Reshaping a minibinder against a bacterial Rieske domain-containing protein

The target, a Rieske domain-containing protein from bacteria, has this sequence: MAFVRVARGDDIPAGRGRLVEAGAHTLAVFNGGDGRFYAVSALCPHEDGPLADGWIEGDAVVCPWHGFDFDLATGQCRVADELSIGVFPTRVVNGIVEVDVSDQPQRC

The starting binder, 91 residues long, has this one: SSNREIFEMIERLLRRMLRGPKSHYSNWFEGLRFIARKHIKSERVLRLMLELLDEFEKKALKVESDEELKELVKFMIEKVREFFEKHEGEQ

Predicted structure:
């Protein structure tokens, strides 16, 4: 059971995010503006800033509290090597954003 | 991190003040202080940077328009650039 329906894609403005529930996870889902959506941790690891209230700059999400940016592909903070956020696979099915919150076995 | 890398981190955050919530400038300056404390190793240079950031915050609290903020951000970026040039070789 990998993908969970979390939001309508057209309810999320391009470059902006929404707080969503995906199974037991609370996440932030962003509209990349390119037909892709990005699911990340709901809270910035610095001081729990609400990432869903942030915005996208290029290939990063920016926390609105302190302006720290995180790589959307890796979750790595670009101002502090020890900080990262979760990044979760997404897809869009019939206009609905779905997020994979399963702990997948290692594939080889 | 090199002084150039630290400057670039600070510059990005300063520019983001133009897009972020204008009523929360203190949060932006706490982020800048976090970067300074994390990356500047010399206690003397760190203290001077924190003093500079304190002066910037006082100016930011007086900003009343988007144009004033744009000019302040330019000023702050140039002052931070000058700061790291002045302390080149000291980390």
């Amino acid at each position: 059971m990998a993908f969970v329906r979390v939001a309508r894609g057209d309810d999320i403005p391009a470059g902006r995010g929404r707080l969503v529930e995906a199974g037991a996870h609370t996440l932030a889902v962003f509209n990349g503006g390119d037909g892709r959506f990005y699911a990340v941790s709901a809270l910035c690891p610095h001081e729990d800033g609400p990432l869903a209230d942030g915005w996208i700059e290029g290939d990063a999400v920016v926390c609105p509290w302190h302006g720290f940016d995180f790589d959307l592909a890796t979750g790595q903070c670009r101002v502090a090597d020890e900080l990262s956020i979760g990044v979760f696979p997404t897809r869009v099915v019939n206009g609905i954003v779905e997020v994979d919150v399963s702990d997948q076995p290692q594939r080889c | 991190s090199s002084n150039r890398e630290i400057f670039e981190m600070i510059e990005r955050l300063l520019r983001r003040m133009l897009r972020g919530p204008k009523s929360h400038y203190s949060n932006w300056f706490e982020g800048l202080r976090f970067i300074a404390r994390k990356h500047i190793k010399s206690e003397r240079v760190l203290r001077l940077m924190l003093e500079l950031l304190d002066e910037f915050e006082k100016k930011a609290l007086k900003v009343e328009s988007d144009e004033e903020l744009k000019e302040l951000v330019k000023f702050m970026i140039e002052k931070v650039r000058e700061f790291f040039e002045k302390h080149e070789g000291e980390q």

The site spans target strands, including W55, E57, V62, G67, F68 and D69, and loops, including H46, P64 to H66, V79, A80 and E82. The binder meets it with two helices. From helix 1, R12 and R16 pair with acidic target residues while M9 and L13 make nonpolar contacts. Helix 2 brings W28, F34, I35, K38 and H39. All structures here are computed models, and all binding outcomes are predictions drawn from them, not measurements.

Every replacement is in the binder, and each mutant is built on the running best and compared with it.

What follows from H to L at position 24 and W to F at position 28, both in helix 2?

Prediction: The mutant scores above the starting design and becomes the running best. H24 has no steady contact, whereas L24 brushes target P64 and W65. F28 keeps tryptophan's contacts with target H66 and G67 but trades W55 for W65. Nonpolar cover may suit this loop, though neither replacement can be credited alone.

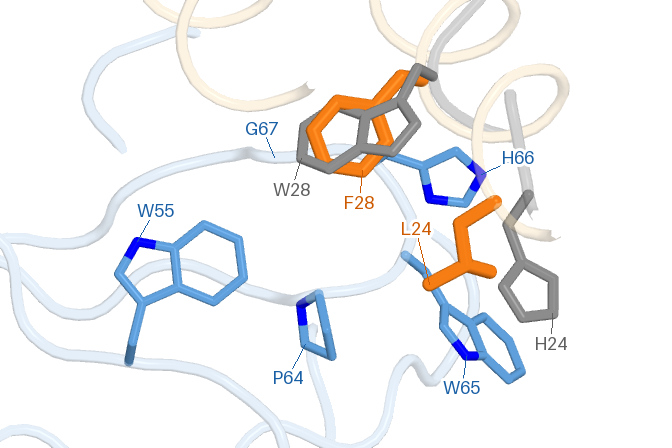
H to L at position 24 and W to F at position 28, with old side chains gray, new ones orange, and target W55 and P64 to G67 blue. Only one of the repeated predictions is pictured each time, with dashes for its possible hydrogen bonds; a bond that most other predictions lack is treated as absent in the text.

How does the binder fare with L to V at position 13, in helix 1, and F to H at position 28?

Prediction: It scores about level with the running best, which stays. Both smaller side chains make lighter contact, V13 with target H66 to F68 and H28 with P64 to G67. Binder I35 now reaches target F68, which may compensate.

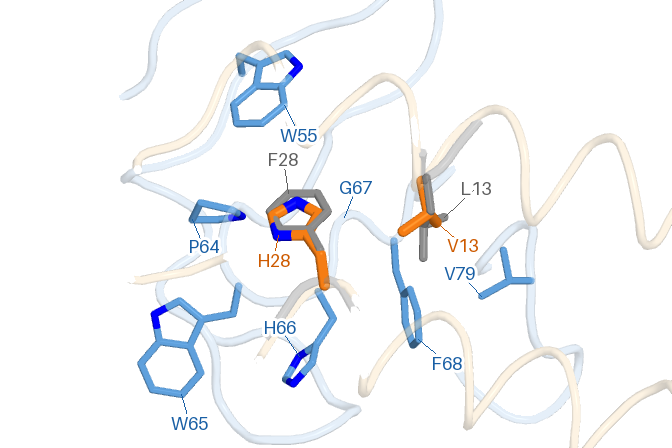
L to V at position 13 and F to H at position 28, beside target P64 to F68.

What does K to H at position 38, in helix 2, do?

Prediction: Binding is expected to be about unchanged, and the mutant is set aside. Both side chains rest against target A80, and a hydrogen bond to target E82 replaces the salt bridge. Either polar link appears to serve.

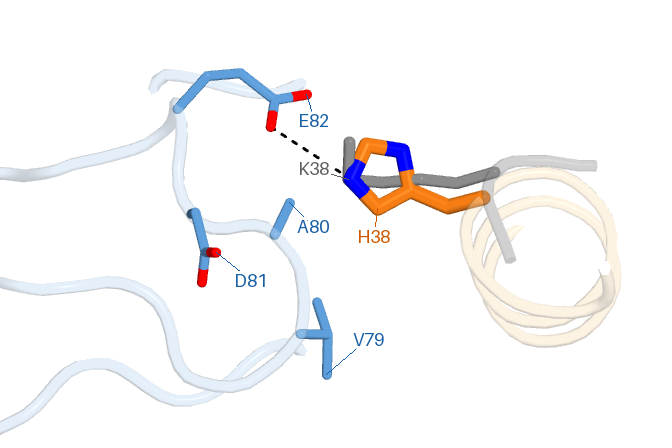
K to H at position 38, with target V79 to E82.

What about F to M at position 28?

Prediction: The two designs score alike, so F28 remains. Methionine loses target W65 but still lies against H66 and G67, suggesting that an aromatic ring is not essential here.

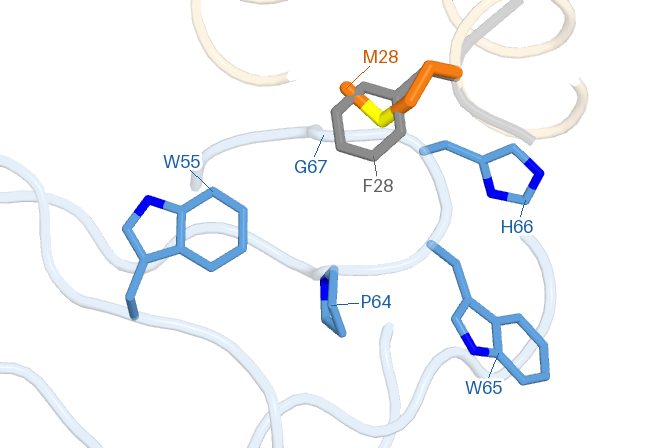
F to M at position 28, near target W65, H66 and G67.

How does R to Y at position 19, in helix 1, affect the complex?

Prediction: It is predicted to destabilize the complex and is dropped. Both residues lean on target W55, and tyrosine removes a positive charge close to the target's own R16, so these contacts do not explain the loss. Arginine may offer an attraction to target E57, with which it pairs in the starting model.

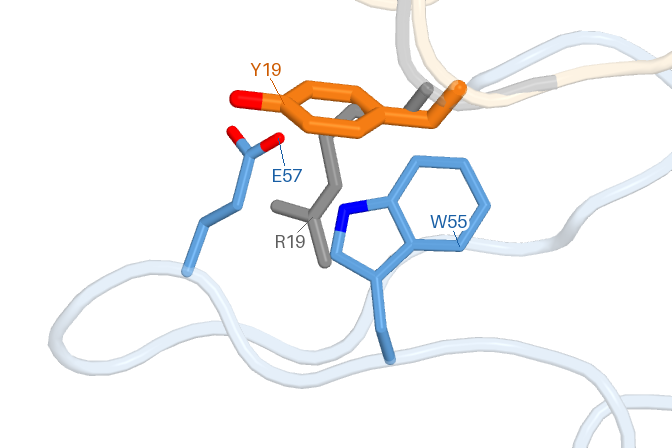
R to Y at position 19, with target W55 and E57.

What happens with N to L at position 27 and G to I at position 31, both in helix 2?

Prediction: The mutant scores far below the running best and is discarded. Beforehand, N27 grazes target W65 and H66, and G31 grazes H66 and F68. Afterward, the binder cannot be placed reliably. Glycine has no side chain, so isoleucine may block a close approach, though either replacement could contribute.

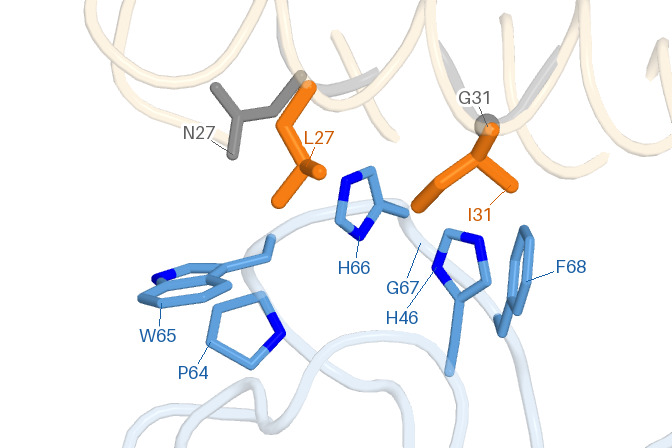
N to L at position 27 and G to I at position 31, overlaid on the earlier design's pose near target W65, H66 and F68.

What is the effect of L to K at position 13?

Prediction: A much weaker binder is expected, and L13 stays. Leucine sits against target G67 and F68, while the lysine mutant has no dependable modeled position. The likely cost is burying a charge on a nonpolar patch.

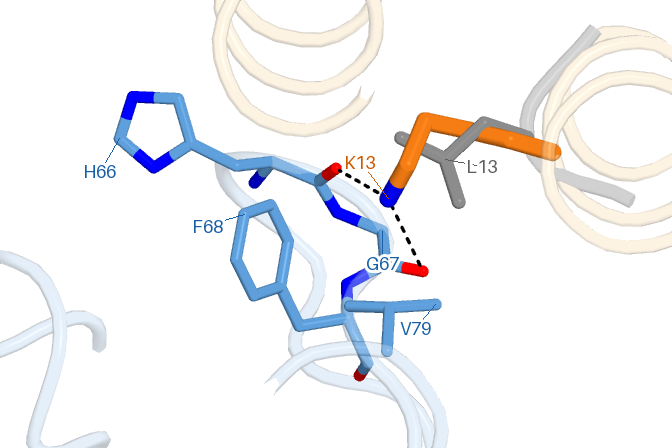
L to K at position 13, facing target G67, F68 and V79.

How do L to Y at position 13 and E to H at position 30, in helix 2, fare together?

Prediction: They are predicted to destabilize the complex greatly, and neither is kept. In the running best, L13 covers target G67 and F68, and E30 skims target H66. The mutant's placement is too uncertain to show new contacts. Tyrosine may be too bulky, but its effect is not isolated.

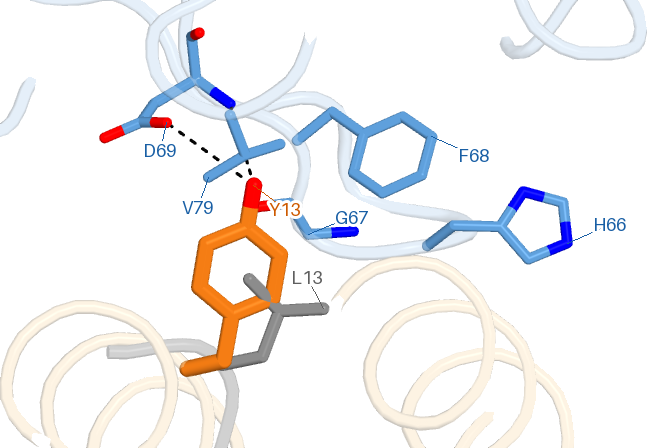
L to Y at position 13, with target H66 to D69 and V79.

What comes of G to M at position 31?

Prediction: This mutant scores far below the running best, so glycine remains. G31 lies just against target H66 and F68, and with methionine no convincing arrangement emerges. Since this replacement stands alone, it supports the idea that even a flexible side chain lacks room here.

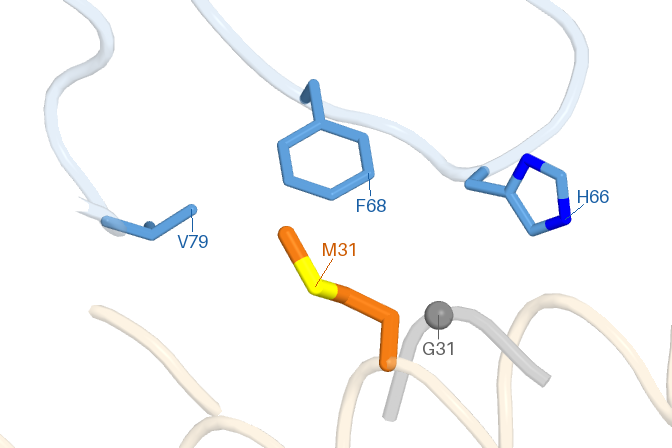
G to M at position 31, with target H66, F68 and V79.

What does G to V at position 20, in the loop between helices 1 and 2, bring?

Prediction: It is predicted to stabilize the complex and joins the running best. Glycine has no lasting contact, whereas valine rests on target W55, and binder F28 also gains target P64. A small nonpolar side chain plausibly helps by covering more of the tryptophan ring.

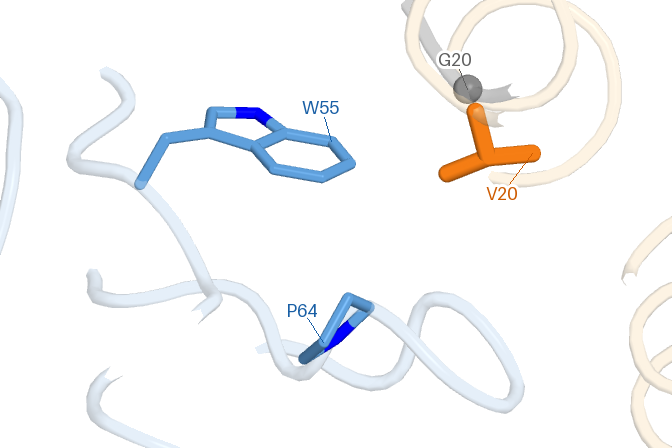
G to V at position 20, with target W55 and P64.

What results from F to I at position 29, in helix 2, with K to H at position 38?

Prediction: The mutant is expected to be a stronger binder, and both replacements are carried forward. H38 again keeps target A80 and exchanges the salt bridge with E82 for a hydrogen bond. Neither residue at position 29 steadily touches the target, so the contacts leave the gain unexplained. H38 alone makes little difference in the earlier mutant, which hints at an indirect role for I29, untested on its own.

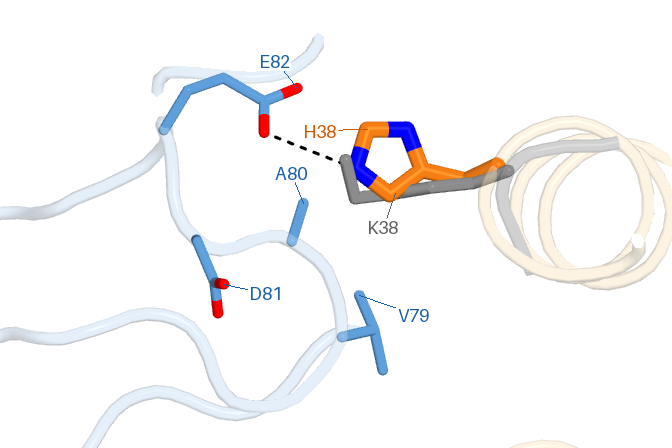
K to H at position 38, near target A80 and E82.

Where do V to A at position 20 and L to H at position 24 leave the design?

Prediction: It scores below the running best, which keeps V20 and L24. Alanine falls short of target W55, and histidine swaps leucine's contact with target W65 for a hydrogen bond to the backbone of P64. That bond seems not to repay the lost nonpolar contacts.

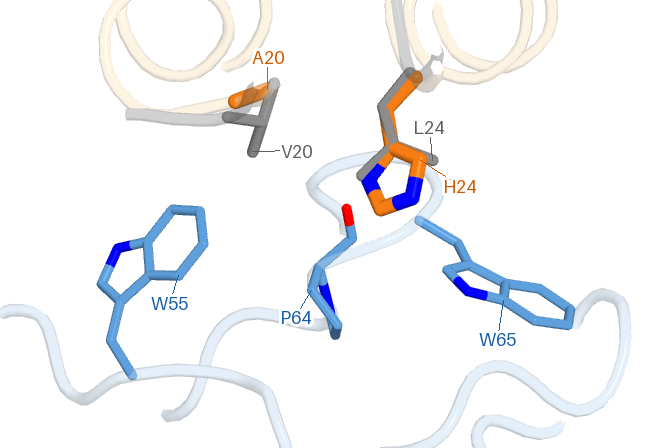
V to A at position 20 and L to H at position 24, with target W55, P64 and W65.

What about R to I at position 19 with G to M at position 31?

Prediction: The pair is predicted to destabilize the complex severely and is dropped. I19, like arginine, touches target W55. M31 presses against target H66, F68 and V79, but binder L13 loses target F68, binder R16 loses target G67, and binder F34 loses target H46. Methionine may wedge the surfaces apart, consistent with its result alone.

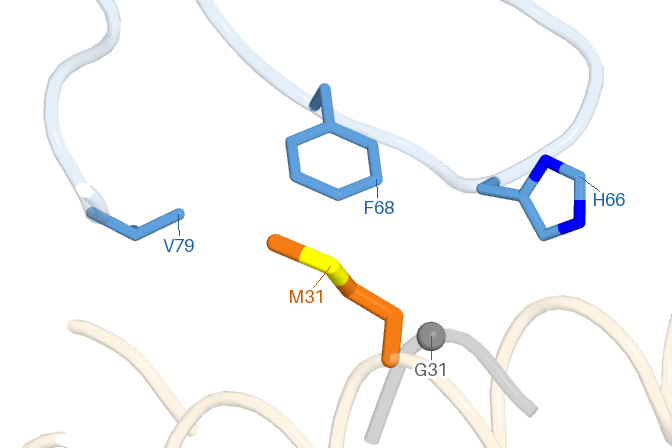
G to M at position 31, beside target H66, F68 and V79.

How does the design respond to M to Q at position 9 and L to W at position 13, both in helix 1?

Prediction: It is expected to be a far weaker binder and is not retained. Q9 preserves the contact with target V79. W13 spreads beyond target G67 and F68 to D69 and V79, and hydrogen bonds to the backbone of H66. Meanwhile binder R12 loses its salt bridge to target D69, and binder R16 and I35 no longer lie against target G67 and V79, respectively. The large ring may gain its contacts by displacing its neighbors.

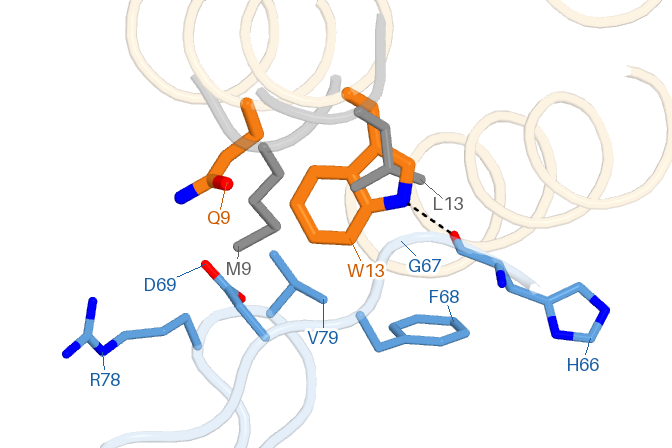
M to Q at position 9 and L to W at position 13, with target H66 to D69 and V79.

What follows from L to K at position 13 with F to Y at position 34, in helix 2?

Prediction: The mutant scores far below the running best and is set aside. K13 hydrogen bonds to the backbone of target H66 and G67 but leaves F68. Y34 retains target H46, F68 and A80, adding L83 and a hydrogen bond to E82. Lysine alone already gives a large predicted loss, so tyrosine's worth remains open.

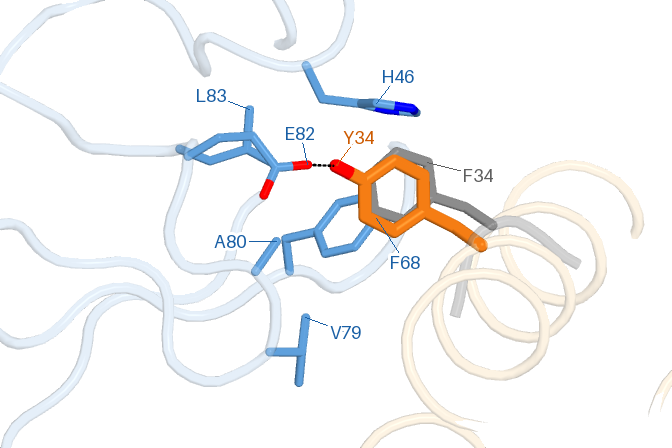
F to Y at position 34, with target H46, F68, A80, E82 and L83.

What do R to I at position 12, in helix 1, and N to F at position 27 produce?

Prediction: A much weaker binder is expected, so neither is adopted. I12 gives up the salt bridge to target D69 and finds no steady partner. F27 sits more fully on target W65 and H66 than asparagine does, while binder L24 loses W65. Binder R19 gains a salt bridge to target E57, and binder F28 a backbone hydrogen bond to target W65. The lost charge pair, crowding at the loop, or both may outweigh these gains.

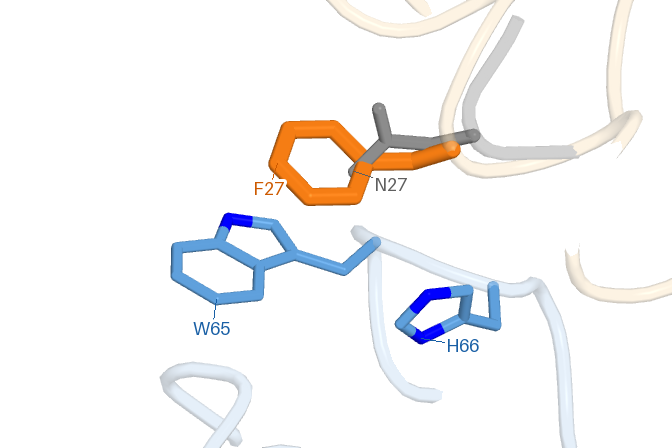
N to F at position 27, with target W65 and H66.

How do M to V at position 9 and R to Y at position 16, both in helix 1, play out?

Prediction: They are predicted to destabilize the complex, and the running best stands. V9 still meets target V79. Y16 covers the same target residues as arginine, but a hydrogen bond to D69 replaces the salt bridges to E57 and D69 and the bond to the G67 backbone. Elsewhere, binder R12, R19 and F34 gain links to target R78, E57 and V79, respectively, and binder L24 loses target W65. Losing the positive charge beside the acids is a plausible cause, though it is not isolated.

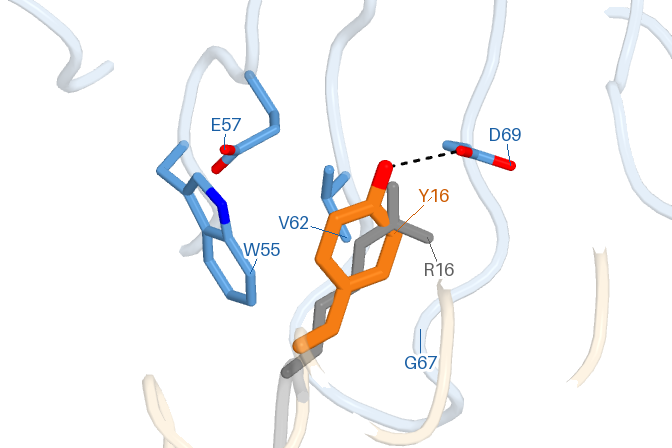
R to Y at position 16, with target W55, E57, V62, G67 and D69.

The overall best design combines G to V at position 20, H to L at position 24, W to F at position 28, F to I at position 29 and K to H at position 38. It is expected to be a far stronger binder than the start, and its interface is modeled with confidence.

Its sequence is: SSNREIFEMIERLLRRMLRVPKSLYSNFIEGLRFIARHHIKSERVLRLMLELLDEFEKKALKVESDEELKELVKFMIEKVREFFEKHEGEQ

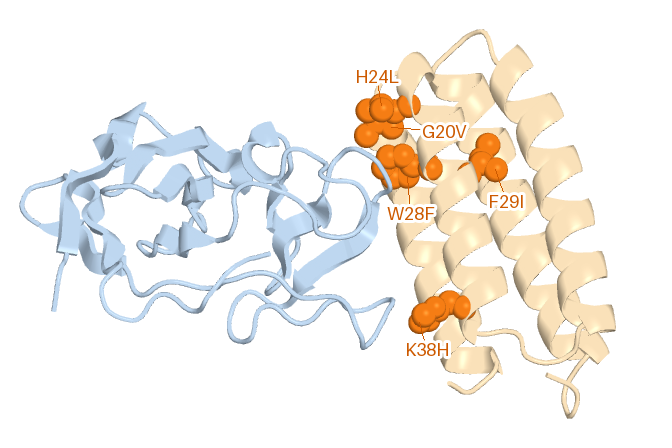
The whole final complex, with the target pale blue, the binder pale orange and side chains that differ from the start as orange spheres.

Against this target, the predictions favor a closely fitted nonpolar center with polar partners around it. Binder position 13 suits a modest aliphatic side chain against target G67 and F68: leucine fits and valine appears tolerated, while lysine and the mutants carrying large rings there score far lower. Binder position 31 favors glycine, apparently to leave room for target H66 and F68.

Around that center, the predictions favor arginine at binder positions 12 and 16, facing the target's acidic D69 and E57, and at position 19 beside target W55. They also favor nonpolar cover from binder V20 on target W55, and from binder L24 and F28 on the target loop around W65, with methionine a comparable option at 28. Binder M9 and I35 cover target V79, and binder H39 bonds to its backbone. Binder F34 lies across target H46, F68 and A80, while histidine or lysine at 38 supplies a polar partner for target E82. The changes to avoid are bulk or charge in the center and the loss of those arginines, even when the replacement makes new contacts of its own.